User: The target is Importin-11-like, from Chordata.
Target sequence: MDFATASSVVLETLTKATSQDQTILKPAEQQLKQWETQPGFYSILVTIFSNHAISLNVRWLAVLYFKNGVDRYWRRTAPNMMIKESPGLIRRRAVTISEI
Starting antibody Fv, numbered sequentially along each chain: VH: QVQLVQSGAEVKKPGSSVKVSCKASGGTFSKRVIIWVRQAPGQGLEWMGRIVPILDSTNYAQKFQGRVTITADKSTTTAYMELSSLRSEDTAVYYCARLVYEGGGFPLDDWGQGTLVTVSS VL: DIQMTQSPSTLSASVGDRVTITCRASQSISSSLAWYQQKPGKAPKLLIYKASILQSGVPSRFSGSGSGTEFTLTISSLQPDDFATYYCQQLKDYPYTFGQGTKLEIK

A model of the two together, with the target as the first chain:
Amino acid sequence: MDFATASSVVLETLTKATSQDQTILKPAEQQLKQWETQPGFYSILVTIFSNHAISLNVRWLAVLYFKNGVDRYWRRTAPNMMIKESPGLIRRRAVTISEI
Amino acid sequence: QVQLVQSGAEVKKPGSSVKVSCKASGGTFSKRVIIWVRQAPGQGLEWMGRIVPILDSTNYAQKFQGRVTITADKSTTTAYMELSSLRSEDTAVYYCARLVYEGGGFPLDDWGQGTLVTVSS
Amino acid sequence: DIQMTQSPSTLSASVGDRVTITCRASQSISSSLAWYQQKPGKAPKLLIYKASILQSGVPSRFSGSGSGTEFTLTISSLQPDDFATYYCQQLKDYPYTFGQGTKLEIK
Repeated sequence: MDFATASSVVLETLTKATSQDQTILKPAEQQLKQWETQPGFYSILVTIFSNHAISLNVRWLAVLYFKNGVDRYWRRTAPNMMIKESPGLIRRRAVTISEI
Repeated sequence: QVQLVQSGAEVKKPGSSVKVSCKASGGTFSKRVIIWVRQAPGQGLEWMGRIVPILDSTNYAQKFQGRVTITADKSTTTAYMELSSLRSEDTAVYYCARLVYEGGGFPLDDWGQGTLVTVSS
Repeated sequence: DIQMTQSPSTLSASVGDRVTITCRASQSISSSLAWYQQKPGKAPKLLIYKASILQSGVPSRFSGSGSGTEFTLTISSLQPDDFATYYCQQLKDYPYTFGQGTKLEIK
């Protein structure tokens, strides 16, 4: 058993967000929403969707959170623009995973 | 080898605040998860809150919301728990601990030695 | 918050006895439950997680069972080292609440 890291917390939360049980799904989505404004969340999402040992459903959901978060918070036209990381670098990673 | 080393015992007056430290060894601290639990004398364990520093993410038990602040200092690899407006009921041993991950939950393993905080008039 | 209720609060037993401690959740927690052992003056020690999986290094005389709202910790043949207080903890939703504890005493 390994000690939990931020990546394992996000991975477990993403996994729960793929559940069809609303009592599991809804709290997970709420937690993911709170992390959308944190730059460290996006670094973790990249790690997750780049790891081929993780199930495709979870990796795909990580890509969707990455892309939607960049669109919502990190573009110049976004309502709550935050310039903490380069959007170009973040987008290049998302394009790479979508080409699988 | 991972160790969590906590600050020493404190005696406090009602209405004051206490800040307990928890120094973690090894690894990348900002990616860690630290939990705080307390135990009043002769009583059970009480989950207080957790922090994930890289996500600037805290969760607090409702009972402590508004009185507890959990923070982390990456440069010293130290987490802190501050409890304000102390009352005699806050007399307890305060523990920090690390979560372990085995899918589907985060049980507590690798506990600090505990910090006794005594609140007396 | 999910409330966890343990029974009994205190249990007296002799070396060699089989003992069972029960933990009940106020709502379903599936199998998201851990058991801890605590001796006076020491931090708790993880025994069991996911209701039934033994932590590495825990003696096989310890076992856990249950799902949903009712869970048990069983010690099949009590040893002197097992006299301690035992806690359950739910791991489904924050805050990860504990039961009030069961003190296992020698008699």

Advisor: All structures and outcomes here are computed predictions, not laboratory measurements.

User: The first step is heavy-chain Leu55Phe/Val100Thr. What happens?

Advisor: Leu55 rests against target Trp35, Phe41 and Ile44, and Val100 against target Met1 and Phe3. Computed binding goes down sharply, so the starting design remains the current lead. No reliable pose emerges, and neither substitution can be blamed alone.

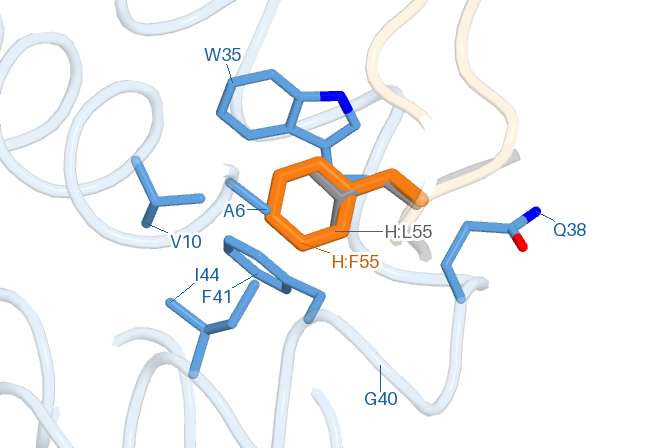
Heavy-chain Leu55Phe laid onto the earlier pose, with the old side chain gray, the new one orange, and target residues including Trp35, Phe41 and Ile44 blue. Only one of the repeated predictions is pictured each time, with dashes for its possible hydrogen bonds; only those that persist from model to model count as bonds in the text.

User: What about heavy-chain Pro107Ala?

Advisor: This CDR-H3 proline only grazes target Met1. The variant outperforms in silico and becomes the current lead. Ala107 has no stable target contact, but the pose shifts, and target Lys16 gains a backbone hydrogen bond with light-chain Lys92 and a salt bridge with light-chain Asp93. Removing the rigid proline may let the loop settle differently.

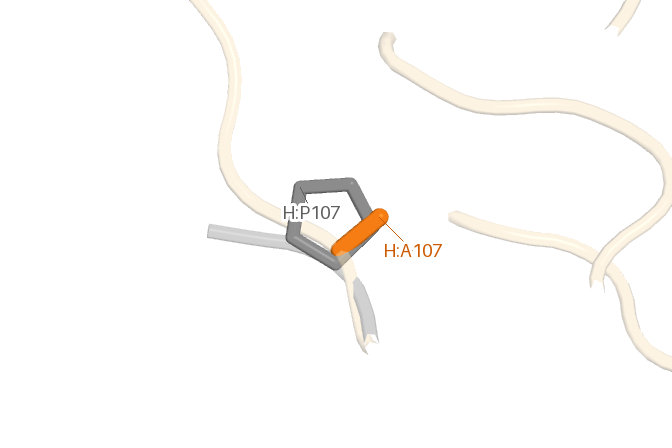
Heavy-chain Pro107Ala, with the old binder laid onto the new pose.

User: And heavy-chain Ser57Asp with light-chain Tyr96Phe?

Advisor: Ser57 lies against target Trp35 and hydrogen-bonds to it, while Tyr96 brushes target Glu12. The pair is expected to be a much weaker binder and is dropped. Without a dependable pose, the contacts cannot say why.

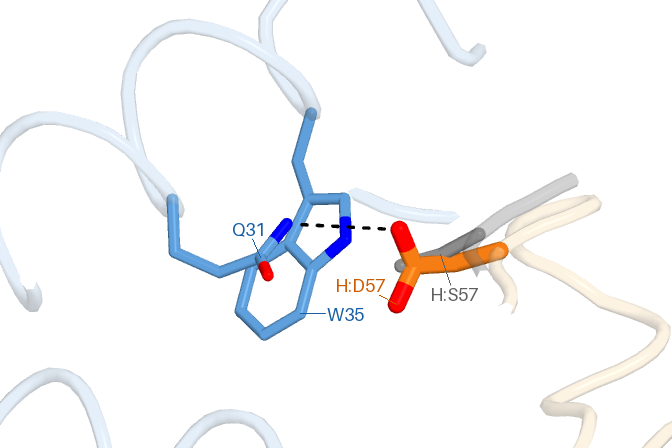
Heavy-chain Ser57Asp beside target Gln31 and Trp35.

User: How does heavy-chain Val33Ala fare?

Advisor: Val33, in CDR-H1, sits against target Thr5. Computed binding goes down, so valine stays. The pose shifts, giving Ala33 a backbone hydrogen bond to target Asp2 and adding CDR-H2 contacts, while light-chain Lys92 loses its bond. The gains may not repay the lost packing on the target's threonine.

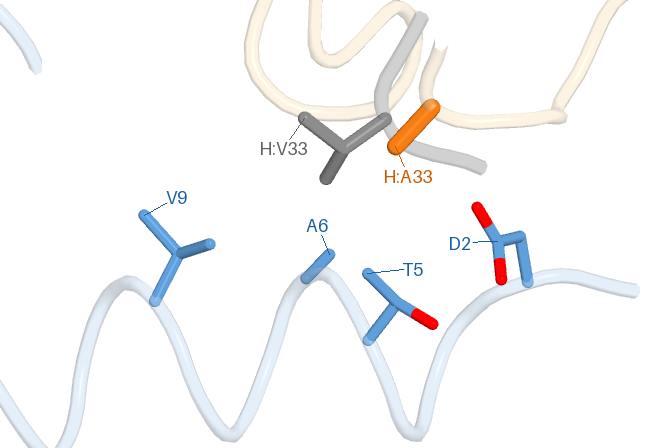
Heavy-chain Val33Ala with target Asp2, Thr5, Ala6 and Val9.

User: What does heavy-chain Pro53Ile do?

Advisor: Pro53, in CDR-H2, makes no lasting target contact. The variant is expected to be a stronger binder and is carried forward. Ile53 makes none either, but heavy-chain Thr28 now hydrogen-bonds to target Asp2, heavy-chain Ile54 meets target Phe3, and heavy-chain Tyr101 gains a backbone hydrogen bond to target Thr5. Light-chain Lys92 loses its bond here too. The benefit is probably indirect, through loop shape.

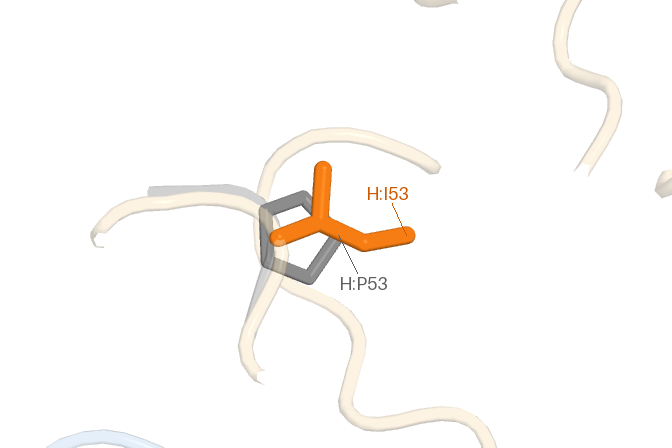
Heavy-chain Pro53Ile, with no target residue near enough to draw.

User: Next is heavy-chain Arg98Val.

Advisor: Arg98, in CDR-H3, forms a salt bridge with target Asp2. This step underperforms in silico and is set aside. Val98 does not engage the target, and heavy-chain Thr28, Lys31 and Arg32 all lose contacts with that aspartate, although heavy-chain Leu99 gains a backbone hydrogen bond to target Thr5. The arginine's positive charge seems to hold the aspartate where CDR-H1 can reach it.

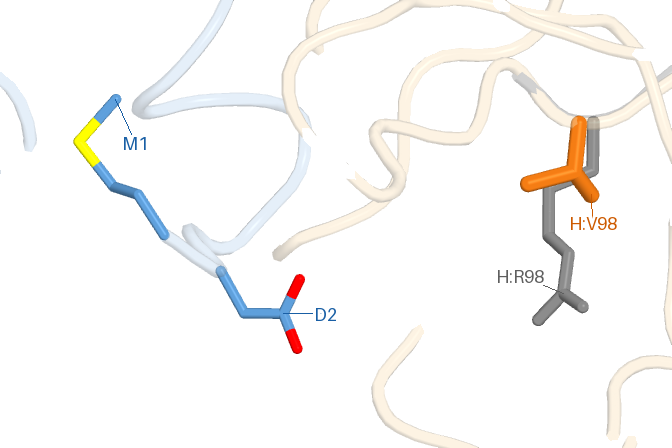
Heavy-chain Arg98Val near target Met1 and Asp2.

User: What happens with heavy-chain Leu55Tyr?

Advisor: Leu55, in CDR-H2, still nestles against target Trp35, Phe41 and Ile44. Computed binding goes down steeply, and leucine is retained. The variant has no trustworthy pose. A bulky, rigid ring may not fit this hydrophobic patch, which would also be consistent with the earlier pair containing phenylalanine.

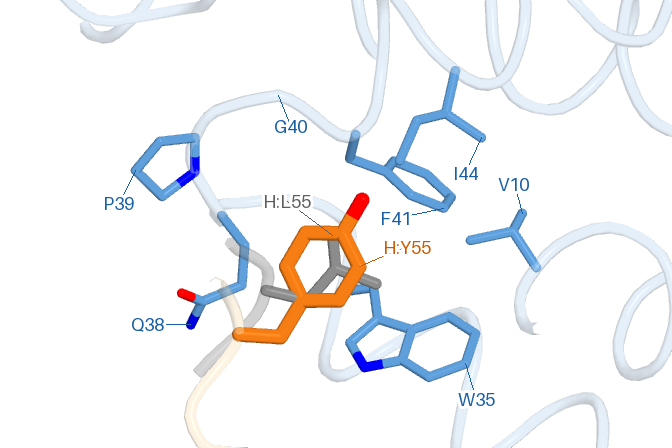
Heavy-chain Leu55Tyr among target residues including Trp35, Phe41 and Ile44.

User: And heavy-chain Ser57Gly?

Advisor: In the current lead, this CDR-H2 serine hydrogen-bonds to target Gln31 and Trp35 and leans on the latter. The variant is expected to be a weaker binder, so serine stays. Gly57 only skims the tryptophan. Losing the hydroxyl and its bonds is the likely cost.

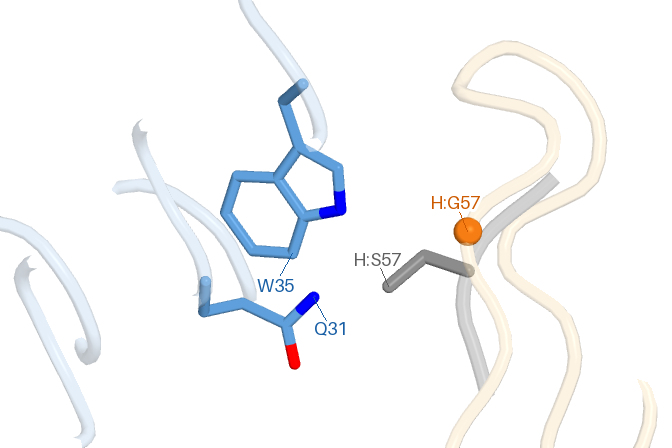
Heavy-chain Ser57Gly with target Gln31 and Trp35.

User: What comes of heavy-chain Phe106His?

Advisor: Phe106, in CDR-H3, lies across target Thr5, Ser8 and Val9. Computed binding goes up, making this the current lead. His106 trades that packing for a hydrogen bond to target Ser8. A ring with polar nitrogens plausibly suits this partly polar helix face better.

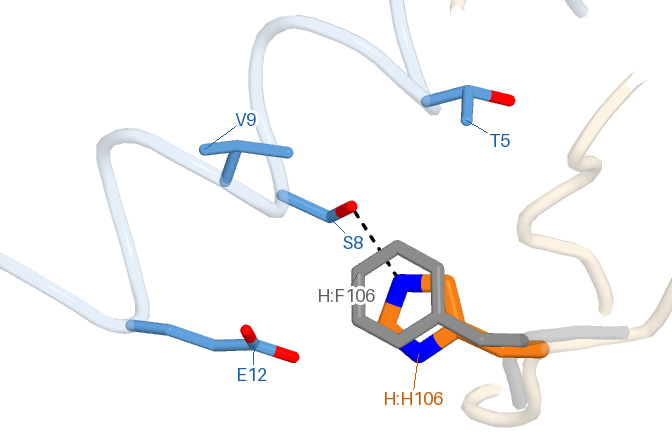
Heavy-chain Phe106His with target Thr5, Ser8, Val9 and Glu12.

User: How about heavy-chain Lys31Gln?

Advisor: Lys31, in CDR-H1, touches target Asp2 and Phe3. Computed binding is essentially unchanged, and the current lead stands. Gln31 touches the same residues, suggesting that a positive charge matters little here.

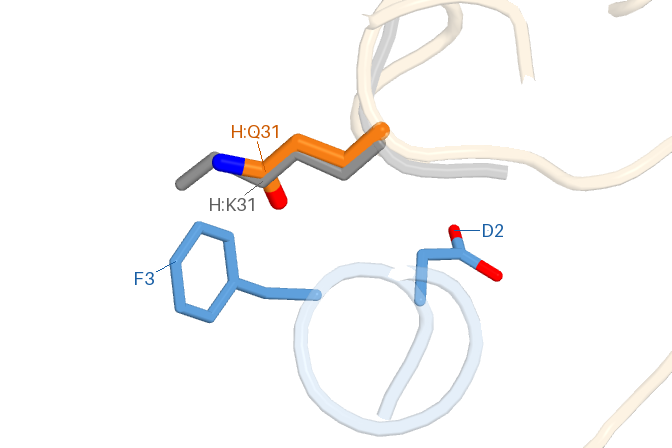
Heavy-chain Lys31Gln beside target Asp2 and Phe3.

User: What does heavy-chain His106Gln give?

Advisor: His106 hydrogen-bonds to target Ser8. The substitution underperforms in silico by a wide margin and is not kept. Gln106 finds no persistent contact. Polarity alone seems insufficient, perhaps because the ring positions a bonding group better than flexible glutamine can.

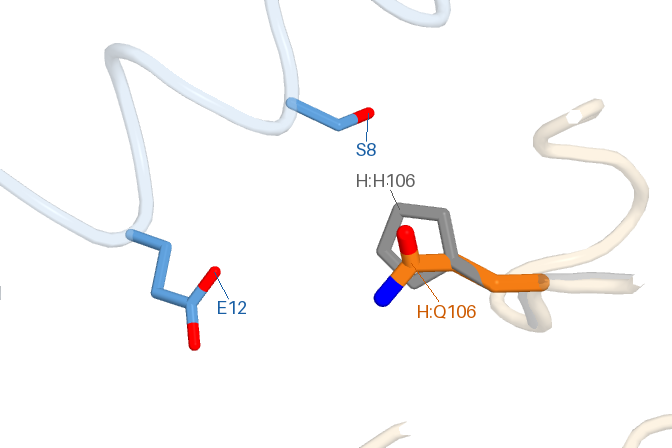
Heavy-chain His106Gln near target Ser8 and Glu12.

User: Next is heavy-chain Lys31His/Arg32Met.

Advisor: Lys31 contacts target Asp2 and Phe3, while Arg32 lies against that aspartate and forms a salt bridge with it. The pair outperforms the current lead in silico and replaces it. Both new residues keep the packing, but this salt bridge goes. Heavy-chain Thr28 gains a backbone hydrogen bond to target Asp2, and heavy-chain Ile54 leaves target Phe3. CDR-H1 may fit the aspartate better, though neither substitution can be credited alone.

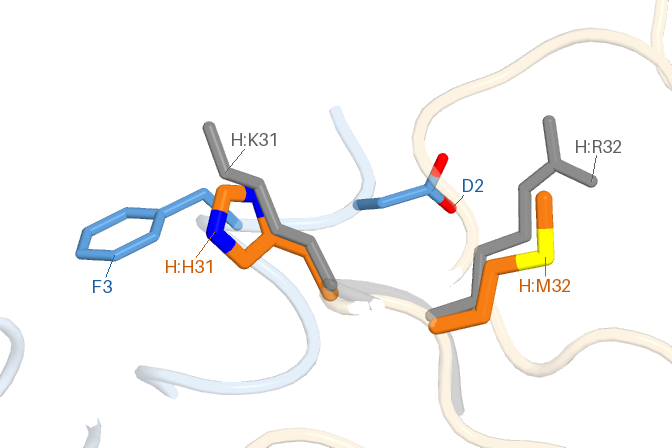
Heavy-chain Lys31His/Arg32Met with target Asp2 and Phe3.

User: And heavy-chain Gly27Ser with light-chain Tyr94His?

Advisor: Gly27, in CDR-H1, grazes target Asp2, and Tyr94, in CDR-L3, grazes target Val9. The variant performs about the same in silico and is not adopted. Ser27 hydrogen-bonds to the aspartate, while His94 has no firm contact. Heavy-chain Ile54 and Leu55 regain target Phe3 and Ile44 respectively, but heavy-chain Thr28 loses its backbone bond and heavy-chain Val100 leaves target Met1. Gains and losses may cancel.

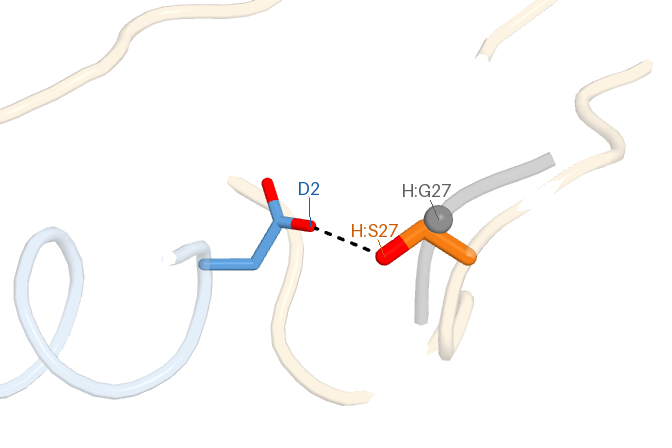
Heavy-chain Gly27Ser beside target Asp2.

User: What happens with heavy-chain Leu55Ser?

Advisor: Leu55 presses against target Trp35 and Phe41. The variant is expected to be a far weaker binder and is discarded. It adopts a different pose, with Ser55 just brushing target Ala4. Serine is probably too small and polar to anchor the loop on the aromatic patch.

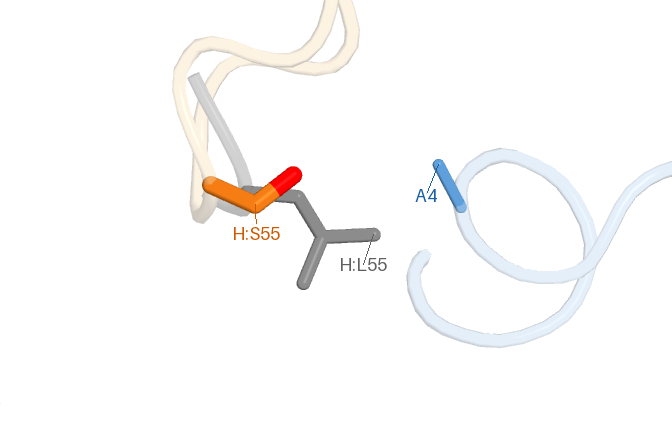
Heavy-chain Leu55Ser near target Ala4, with the old binder laid onto the new pose.

User: How does heavy-chain His106Phe fare?

Advisor: His106 still hydrogen-bonds to target Ser8. Computed binding goes down, so histidine stays. Phe106 rests on target Ser8 and Val9 without that bond, and heavy-chain Val100 loses target Met1. This again suggests that a polar ring suits the site.

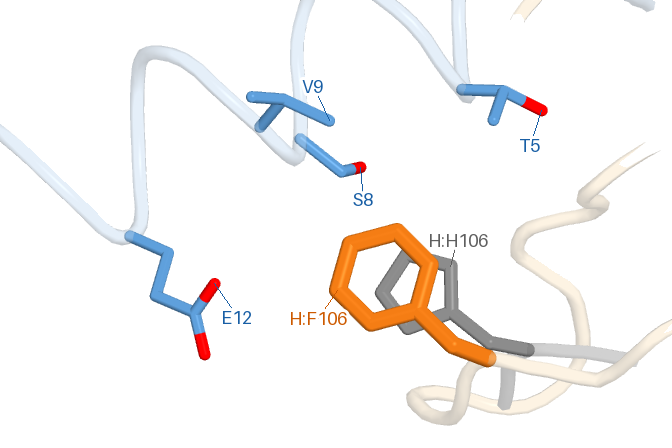
Heavy-chain His106Phe with target Thr5, Ser8, Val9 and Glu12.

User: Which design comes out best overall?

Advisor: The one carrying heavy-chain Lys31His/Arg32Met/Pro53Ile/Phe106His/Pro107Ala. It is expected to be a far stronger binder than the start, and its interface is predicted with confidence.
Its sequence: VH: QVQLVQSGAEVKKPGSSVKVSCKASGGTFSHMVIIWVRQAPGQGLEWMGRIVIILDSTNYAQKFQGRVTITADKSTTTAYMELSSLRSEDTAVYYCARLVYEGGGHALDDWGQGTLVTVSS VL: DIQMTQSPSTLSASVGDRVTITCRASQSISSSLAWYQQKPGKAPKLLIYKASILQSGVPSRFSGSGSGTEFTLTISSLQPDDFATYYCQQLKDYPYTFGQGTKLEIK

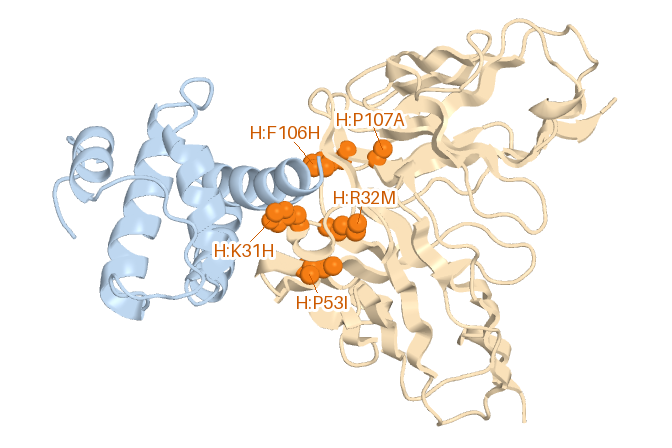
The whole final complex, with the target pale blue, the binder pale orange and side chains that differ from the start as orange spheres.

User: What does this target want from a binder?

Advisor: The predictions favor a mid-sized aliphatic side chain, heavy-chain Leu55, against target Trp35 and Phe41, with the small hydroxyl-bearing heavy-chain Ser57 bonding to that tryptophan. At target Asp2, they favor the positive charge of heavy-chain Arg98, whereas heavy-chain positions 31 and 32 can pack without lysine or arginine. Along that helix, they prefer heavy-chain Val33 against target Thr5 and a hydrogen-bonding ring, heavy-chain His106, at target Ser8. Heavy-chain Tyr101 also meets those two residues, and light-chain Asp93 pairs with target Lys16, though neither is tested by substitution.

Replacing the prolines at heavy-chain positions 53 and 107 improves computed binding, apparently indirectly. On the heavy chain, the predictions disfavor tyrosine or serine at 55, trimming the side chain at 33 or 57, valine at 98, and glutamine or phenylalanine at 106.